The starting design is a 117-residue nanobody directed at the ribosomal silencing factor RsfS, and it has no well-defined position on that target. Every structure and every verdict on binding here is computed rather than measured.

The target sequence: MQNEELVQLAVAALEDMKAKDITVIDVRGKTSVTDFMVIASGTSSRHVKSLADNVLEKVKEQGVRPIGSEGLDSGEWALLDLGDVVVHAMQVATRQFYDLERLWQGAEQSRAQHGGTQGYEPPDFDKE

The starting nanobody: EVQLVESGGGLVQTGGSLRLSCTASGSFLDASLMGWYRQVPGTQYELVAGILLGRLIMYEDSVKGRFTISRDNAKNTLYLQMNSLKPEDTGMYYCAGFWLKGRDRSWGQGTQVTVSS

Here is the predicted structure of the unmutated complex.
């Protein structure tokens, strides 16, 4: 399956389950082992699980075998490795906290999507 | 639970190189995301390089081609090789690890990198 077709399939599966703020990021210039990141928000742990489960179901129906998945049990951040596409289904607060889009889109693009001011702070480094 | 300690920062001239090290008290092998954050003066924290799912190496655009993230599993150490350094790279650099299953995360105390013109 072509990577753009896989992206469209993942996006459709996320839309089916009413994901919020679906963002597709082209990472071909940043890594050689995957082509796209698809990031979407869910409103609860159950919603995130439903998003991730539907993506897995739809890609399997089309003969795609996921390489792996993580975080499905907690539903805070479900991470689905489909090879050429990696899908992140995240609760809104978790998505803002980790700010993975900054890594891929740069600070200006991420700031525009999540407000232009302090919206994130890593944990206190002395509290680990 | 996992303790992370950074080292290797310092003062270097433009065009110079530094290698940052991050030693962990526990295994990095099963971290969902591990990487290096920085806080450049006047900015928010940014993830500059990461390893996702143990195989997907990723770089912020401004450092691609100049920085290399790597790890040594035997030493339980994550590295950031920084070449062709620019004054814009000046900042505090933090090692971080994230384990999604337990919502576990760890951050180091940071190591200062200062690039003079």
């Amino acid at each position: 399956m072509q990577n753009e077709e896989l992206v469209q399939l993942a996006v459709a599966a996320l839309e089916d389950m009413k994901a919020k703020d679906i963002t597709v990021i082209d990472v071909r210039g940043k890594t050689s082992v995957t082509d796209f990141m698809v990031i979407a928000s869910g409103t609860s742990s159950r919603h995130v699980k439903s998003l991730a489960d539907n993506v897995l179901e739809k890609v399997k129906e089309q003969g795609v075998r996921p390489i792996g998945s993580e975080g499905l049990d907690s539903g805070e951040w479900a991470l689905l490795d489909l090879g050429d596409v990696v899908v992140h289904a995240m609760q809104v607060a978790t998505r803002q906290f980790y700010d993975l889009e900054r890594l891929w889109q740069g600070a200006e693009q991420s700031r525009a999507q999540h407000g232009g001011t302090q919206g994130y702070e890593p944990p206190d480094f002395d509290k680990e | 639970e996992v303790q992370l300690v950074e080292s290797g920062g310092g003062l270097v001239q433009t065009g110079g190189s530094l290698r940052l090290s991050c030693t962990a008290s526990g295994s990095f092998l099963d971290a969902s995301l591990m990487g290096w954050y920085r806080q450049v003066p006047g900015t928010q924290y940014e993830l500059v390089a990461g390893i996702l799912l143990g195989r997907l190496i990723m770089y912020e655009d401004s450092v691609k081609g100049r920085f290399t993230i790597s790890r040594d599993n035997a030493k339980n150490t994550l590295y950031l090789q920084m070449n062709s350094l620019k004054p814009e790279d000046t900042g505090m650099y933090y090692c971080a690890g994230f384990w999604l299953k337990g919502r576990d995360r760890s951050w180091g105390q940071g190591t200062q990198v200062t690039v003079s013109s």

Numbering runs sequentially along each chain and follows no antibody scheme. Mutations are always in the binder, and each mutant is built on and compared with the best design so far, called the reference.

L53I, in CDR2, is predicted to be affinity-neutral. The isoleucine can be placed against target L79 and D81, where the leucine had no clear location. This exchange of similar hydrophobic side chains brings no overall gain, so the starting design remains the reference.

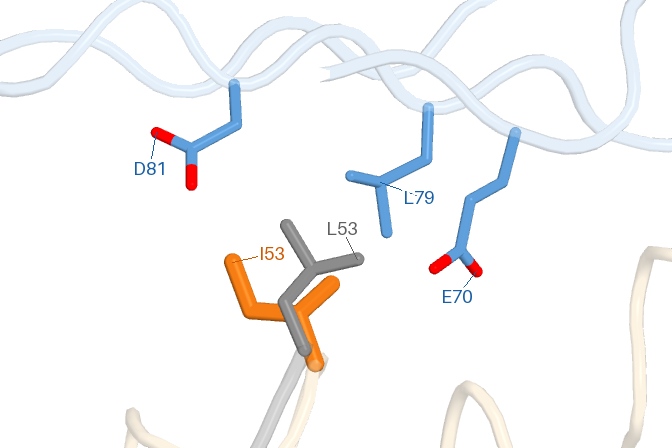
L53I is shown with the old side chain in gray, the new one in orange, and target E70, L79 and D81 in blue. Each close-up shows one of several predicted models, with close polar atoms joined by dashes; the description keeps to bonds found in a majority of the models.

The CDR3 mutant F98L/L100Y/S106K seems, by prediction, to have lower affinity than the reference. It removes one aromatic ring, adds another and introduces a positive charge. Neither design docks reliably, so contacts cannot explain the loss.

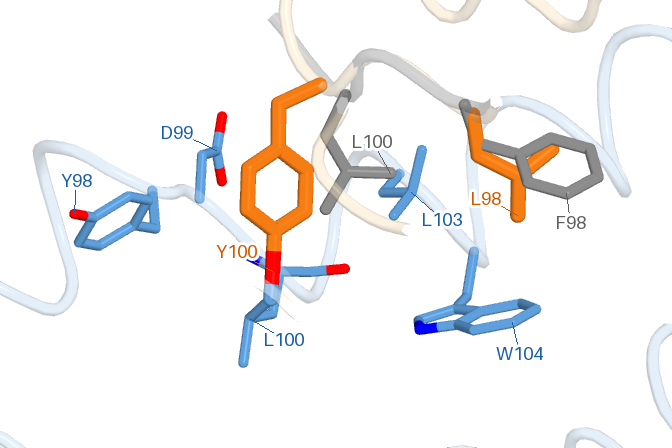
L100Y and F98L appear with target Y98, D99, L100, L103 and W104, the old binder overlaid on the new pose.

Predicted affinity for L53K/Y59N/L100H goes down. Two leucines and a tyrosine, spread over CDR2 and CDR3, give way to more polar residues. Losing hydrophobic surface may be the cost, although there is no settled pose to check this against.

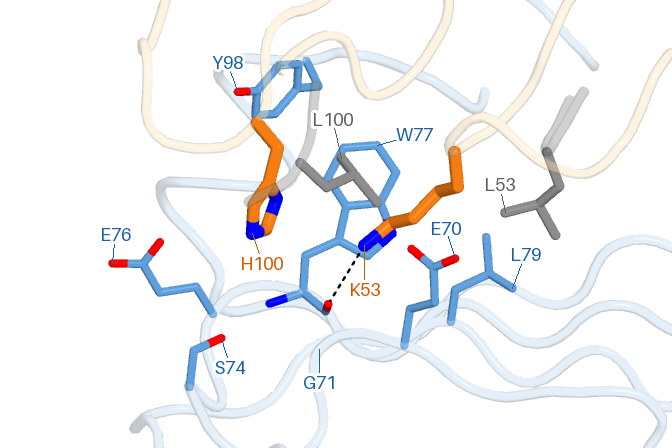
L53K and L100H are drawn with target E70, S74, E76, W77, L79 and Y98.

Computed against the reference, S32Y/L52I/L100R is negative for binding. CDR1 gains a bulky ring, a CDR2 side chain changes its branching, and CDR3 trades a leucine for a positive charge. Placement stays uncertain, and no single mutation can be blamed.

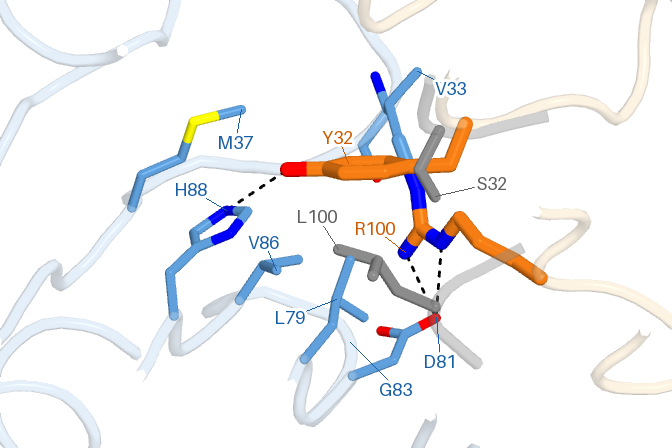
L100R and S32Y appear with target V33, M37, L79, D81, V86 and H88, the old binder overlaid on the new pose.

Introduced into CDR2, R55D is a predicted setback for binding. This lone mutation reverses a charge and shortens the side chain. Repulsion from the acidic target is plausible, but no dependable contacts confirm it.

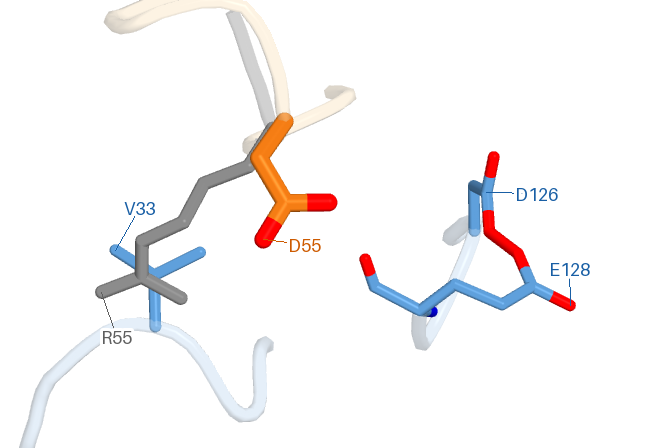
R55D appears with target V33, D126 and E128, the old binder overlaid on the new pose.

The modelled affinity of S32Y/L53Y/F98W probably sinks below that of the reference. Each CDR receives a larger, aromatic side chain, yet the binder still finds no definite seat, leaving the cause unresolved.

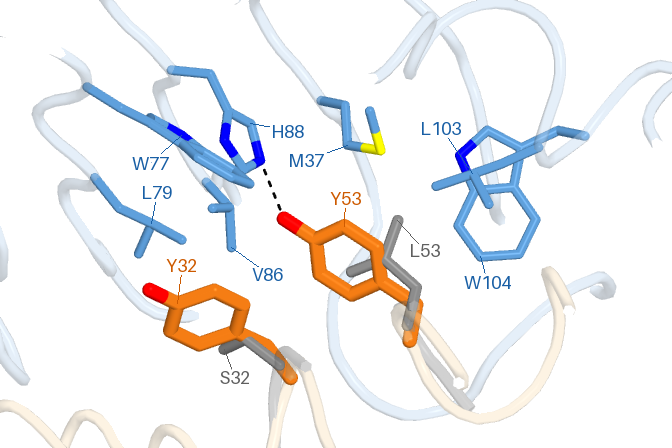
L53Y and S32Y appear with target M37, W77, L79, V86 and W104, the old binder overlaid on the new pose.

S106A is predicted to be affinity-neutral. It removes only a hydroxyl from CDR3, and the pose is undetermined with either residue. The starting design is still the reference.

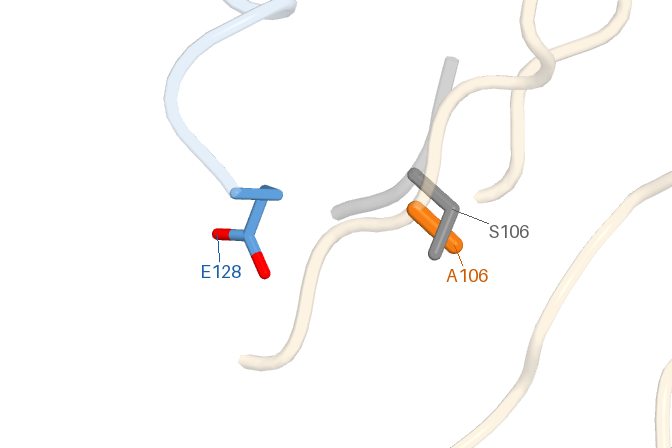
S106A is drawn with target E128.

L53S/L56P/R105T appears to have lower computed affinity than the reference. CDR2 loses two leucines and gains a backbone-restricting proline, while CDR3 loses a positive charge. Without a trustworthy pose, there are no contacts to say which matters.

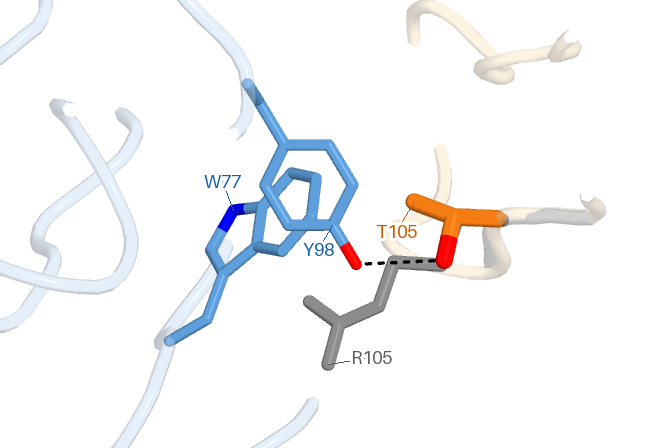
R105T appears with target W77 and Y98, the old binder overlaid on the new pose.

Predicted affinity for L56I goes up. The binder now takes a defined pose, with I56 of CDR2 resting against target V33 and T34. Isoleucine is the same size as leucine but branches closer to the backbone, which may fit this patch better or favor an extended CDR2 conformation. L56I is carried forward as the new reference.

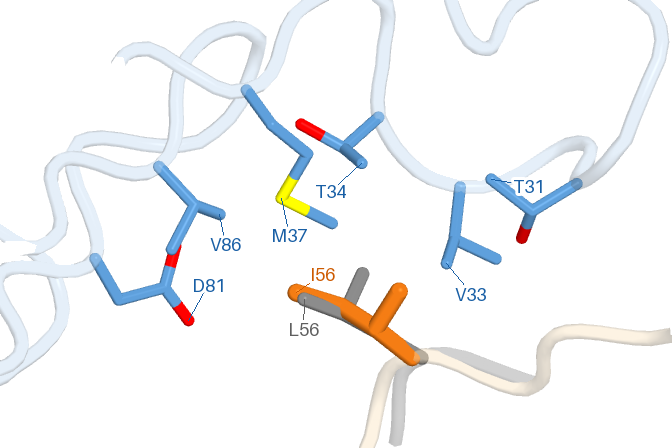
L56I is drawn with target T31, V33, T34, M37, D81 and V86.

Computed against this reference, G54Y/R103M/R105E is flat for binding. In CDR2, Y54 lies against target E70 and hydrogen-bonds to it, where glycine had no lasting contact. In CDR3, both arginines give up salt bridges to target E76. M103 touches target E76 and W77 in place of S74, and E105 leaves target Y98 for P123. Elsewhere, binder E46 gains a salt bridge to target R111, and binder R55 loses its hydrogen bond to the backbone of target V33. Gains and losses may cancel, and the mutant is not kept.

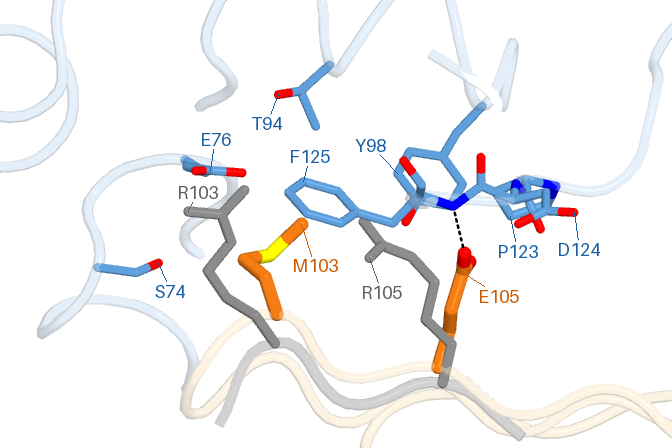
R105E and R103M are drawn with target S74, E76, Y98, P123 and F125.

Introduced into the reference, S32P/G54Y/M58F is a predicted improvement for binding. In CDR1, proline replaces the serine's hydrogen bond to target E70 with simple packing, while Y54 reaches E70 and supplies a hydrogen bond of its own. In CDR2, M58 lay against target L103 and W104, whereas F58 meets K30 and W104, where its ring plausibly suits the tryptophan.

The pose also shifts. Binder Y59 forms a backbone-to-backbone hydrogen bond with target K30, and binder Y37 and R55 reach target Y120 and I67, respectively. Binder R103 and R105 lose their salt bridges to target E76, suggesting that these are dispensable. No mutation can be credited alone, and all three pass into the reference.

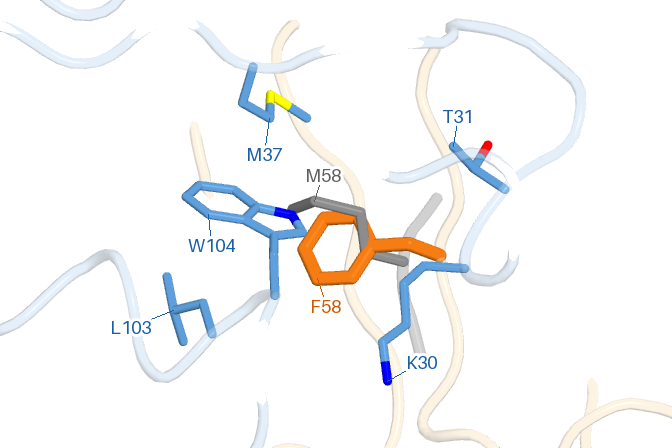
M58F is drawn with target K30, T31, M37, L103 and W104.

The modelled affinity of L52F/F58Y/R105N sinks far below that of the reference. L52 of CDR2 sat among target M37, L79 and W104, but F52 retains only W104, perhaps because a flat ring fits this hydrophobic cluster poorly. Y58 keeps the phenylalanine's partners and adds target T31. R105 lay along target F97, Y98 and P123 and hydrogen-bonded to the E121 backbone, while the shorter N105 touches and hydrogen-bonds to Y98 alone. Other contacts rearrange too, including the loss of binder L53's contact with target E70, so the blame cannot be pinned down. The reference stands.

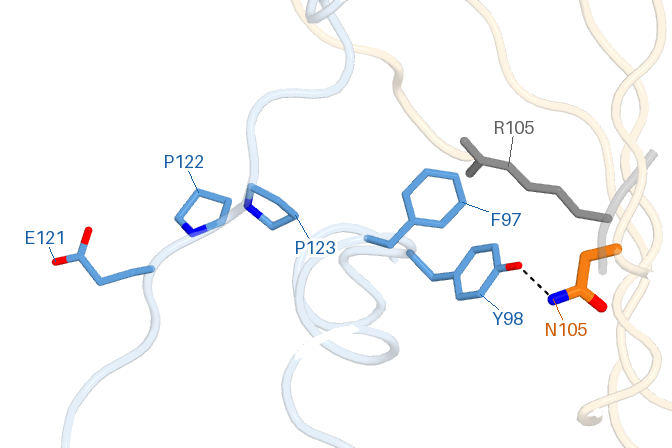
R105N is drawn with target F97, Y98, E121, P122 and P123.

F58E/Y59I/R105Y is predicted to be strongly affinity-reducing. The mutant has no reliable pose, whereas the reference sets F58 against target K30 and W104, pairs the backbone of Y59 with that of K30, and lays R105 across target F97, Y98 and P123. A carboxylate replacing a ring beside tryptophan is a reasonable suspect, since burying a charge is costly, but the other mutations may contribute. None is kept.

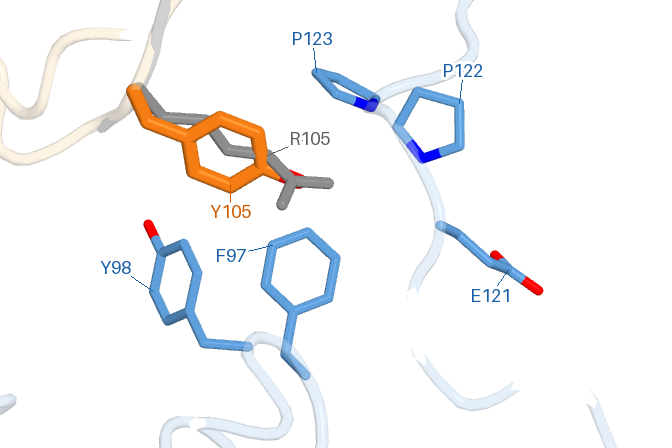
R105Y appears with target F97, Y98, E121, P122 and P123, the mutant overlaid on the earlier design's pose.

The CDR3 mutant F98L/K101S/R103M seems, by prediction, to have higher affinity than the reference. Binder L98 keeps the phenylalanine's contact with target Y98 and adds W77. K101 only grazed target S74 and E76, while S101 hydrogen-bonds to D73. R103 touched target A93 and F97 and bonded through its backbone to Y98, while M103 settles against target E76, W77 and Y98. Flexible nonpolar side chains may mold well to these two rings.

Elsewhere, binder L33, L47 and L53 gain contacts with target L79, Y120 and V86, respectively, as CDR2 gives up some links to target K30, T31 and V33. All three mutations join the reference. F98L and R103M each appeared earlier in a discarded mutant, so a group's outcome is no verdict on each member.

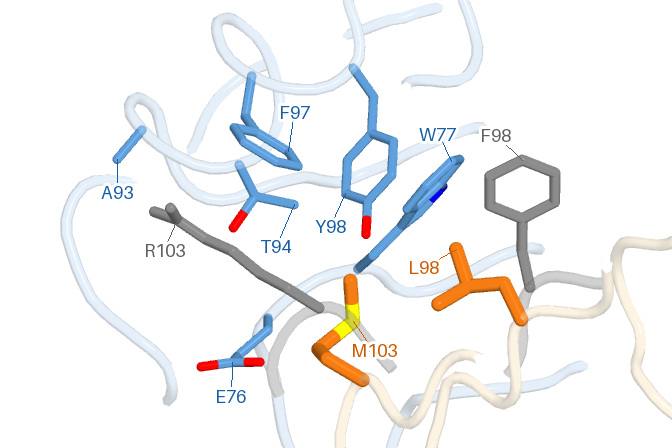
R103M and F98L are drawn with target E76, W77, A93, T94, F97 and Y98.

Predicted affinity for I57S/D104R/R105E goes up. In CDR2, S57 preserves the isoleucine's backbone hydrogen bonds to target S32 and adds one through its hydroxyl. In CDR3, position 104 has no persistent target contact before or after, and E105 merely brushes target Y98 where R105 leaned on F97. Binder L100 gains target G71, while binder W107 loses target P123. The added hydrogen bond is an appealing explanation, but I57S is not tested alone. This mutant becomes the reference.

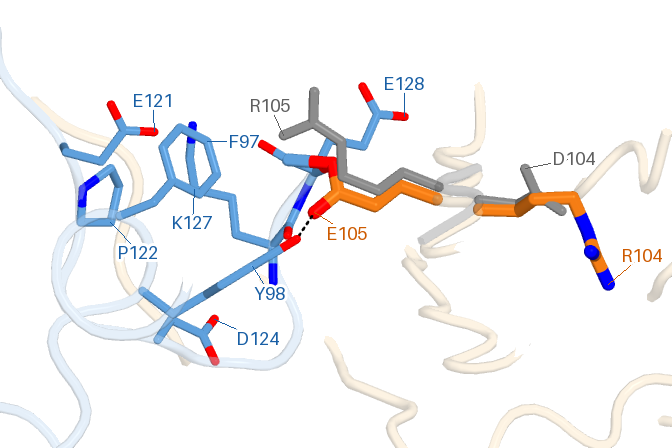
R105E and D104R are drawn with target F97, Y98, E121, D124, K127 and E128.

Computed against the reference, F58S/L98E/E105Y is strongly negative for binding. F58 had rested on target T31 and W104, and binder L98 on target W77 and Y98, with E105 at the edge of the interface. The mutant can no longer be placed with confidence. Making two hydrophobic contact residues polar probably weakens CDR2 and CDR3 together. However, this mutant and F58E/Y59I/R105Y share both the loss of F58 and a tyrosine at 105, so either could be involved. The reference is unchanged.

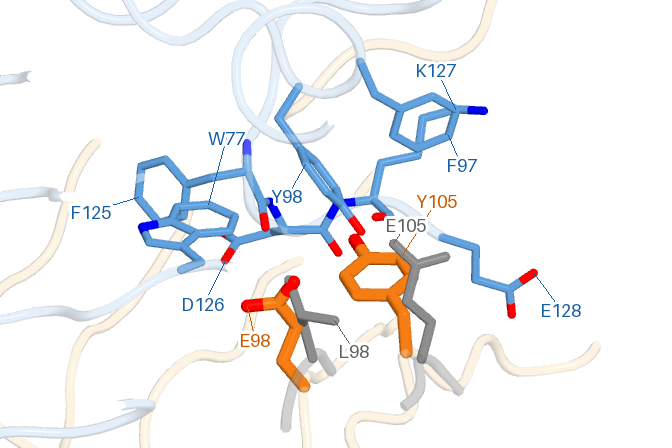
E105Y and L98E appear with target W77, F97, Y98 and F125, the mutant overlaid on the earlier design's pose.

The best design overall carries S32P/G54Y/L56I/I57S/M58F/F98L/K101S/R103M/D104R/R105E. It has a confidently modelled interface and is predicted to bind far better than the starting design.

Its sequence: EVQLVESGGGLVQTGGSLRLSCTASGSFLDAPLMGWYRQVPGTQYELVAGILLYRISFYEDSVKGRFTISRDNAKNTLYLQMNSLKPEDTGMYYCAGLWLSGMRESWGQGTQVTVSS

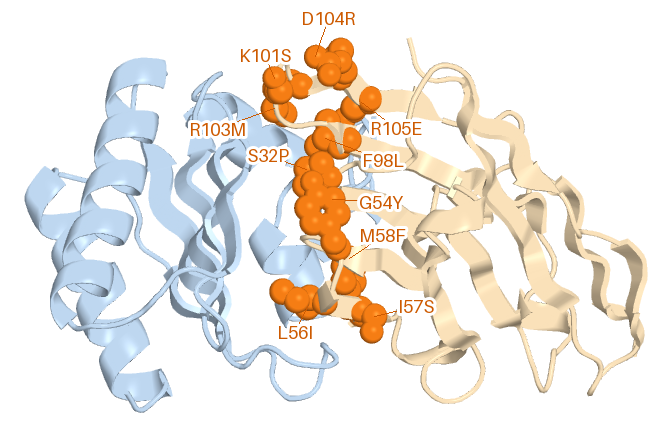
The whole final complex shows the target in pale blue, the binder in pale orange, and side chains that differ from the start as orange spheres.

The predictions favor a binder that covers the target's exposed strand residues with well-fitted hydrophobic side chains, led by CDR2. Leucine at 52 meets target M37, L79 and W104, and leucine at 53 spans target E70, L79, D81 and V86. Isoleucine at 56, against target T31, V33 and T34, is the only gain traced to a single mutation. Phenylalanine at 58 covers target T31 and W104. From CDR3, L98, L100 and M103 gather around target W77, helped by L33 of CDR1, and L98 and M103 also reach target Y98.

Around this core, the favored polar residues have specific partners. Binder Y54 hydrogen-bonds to target E70, which binder P32 also touches, and binder R55 forms a salt bridge with target D81. Serines at binder positions 57 and 101 hydrogen-bond to target S32 and D73, respectively.

The predictions disfavor aspartate at binder position 55. With less certainty, because the mutations came in groups, they also argue against a ring at 52, proline at 56, tyrosine at 105, and polar or charged replacements at 53, 58, 98 and 100.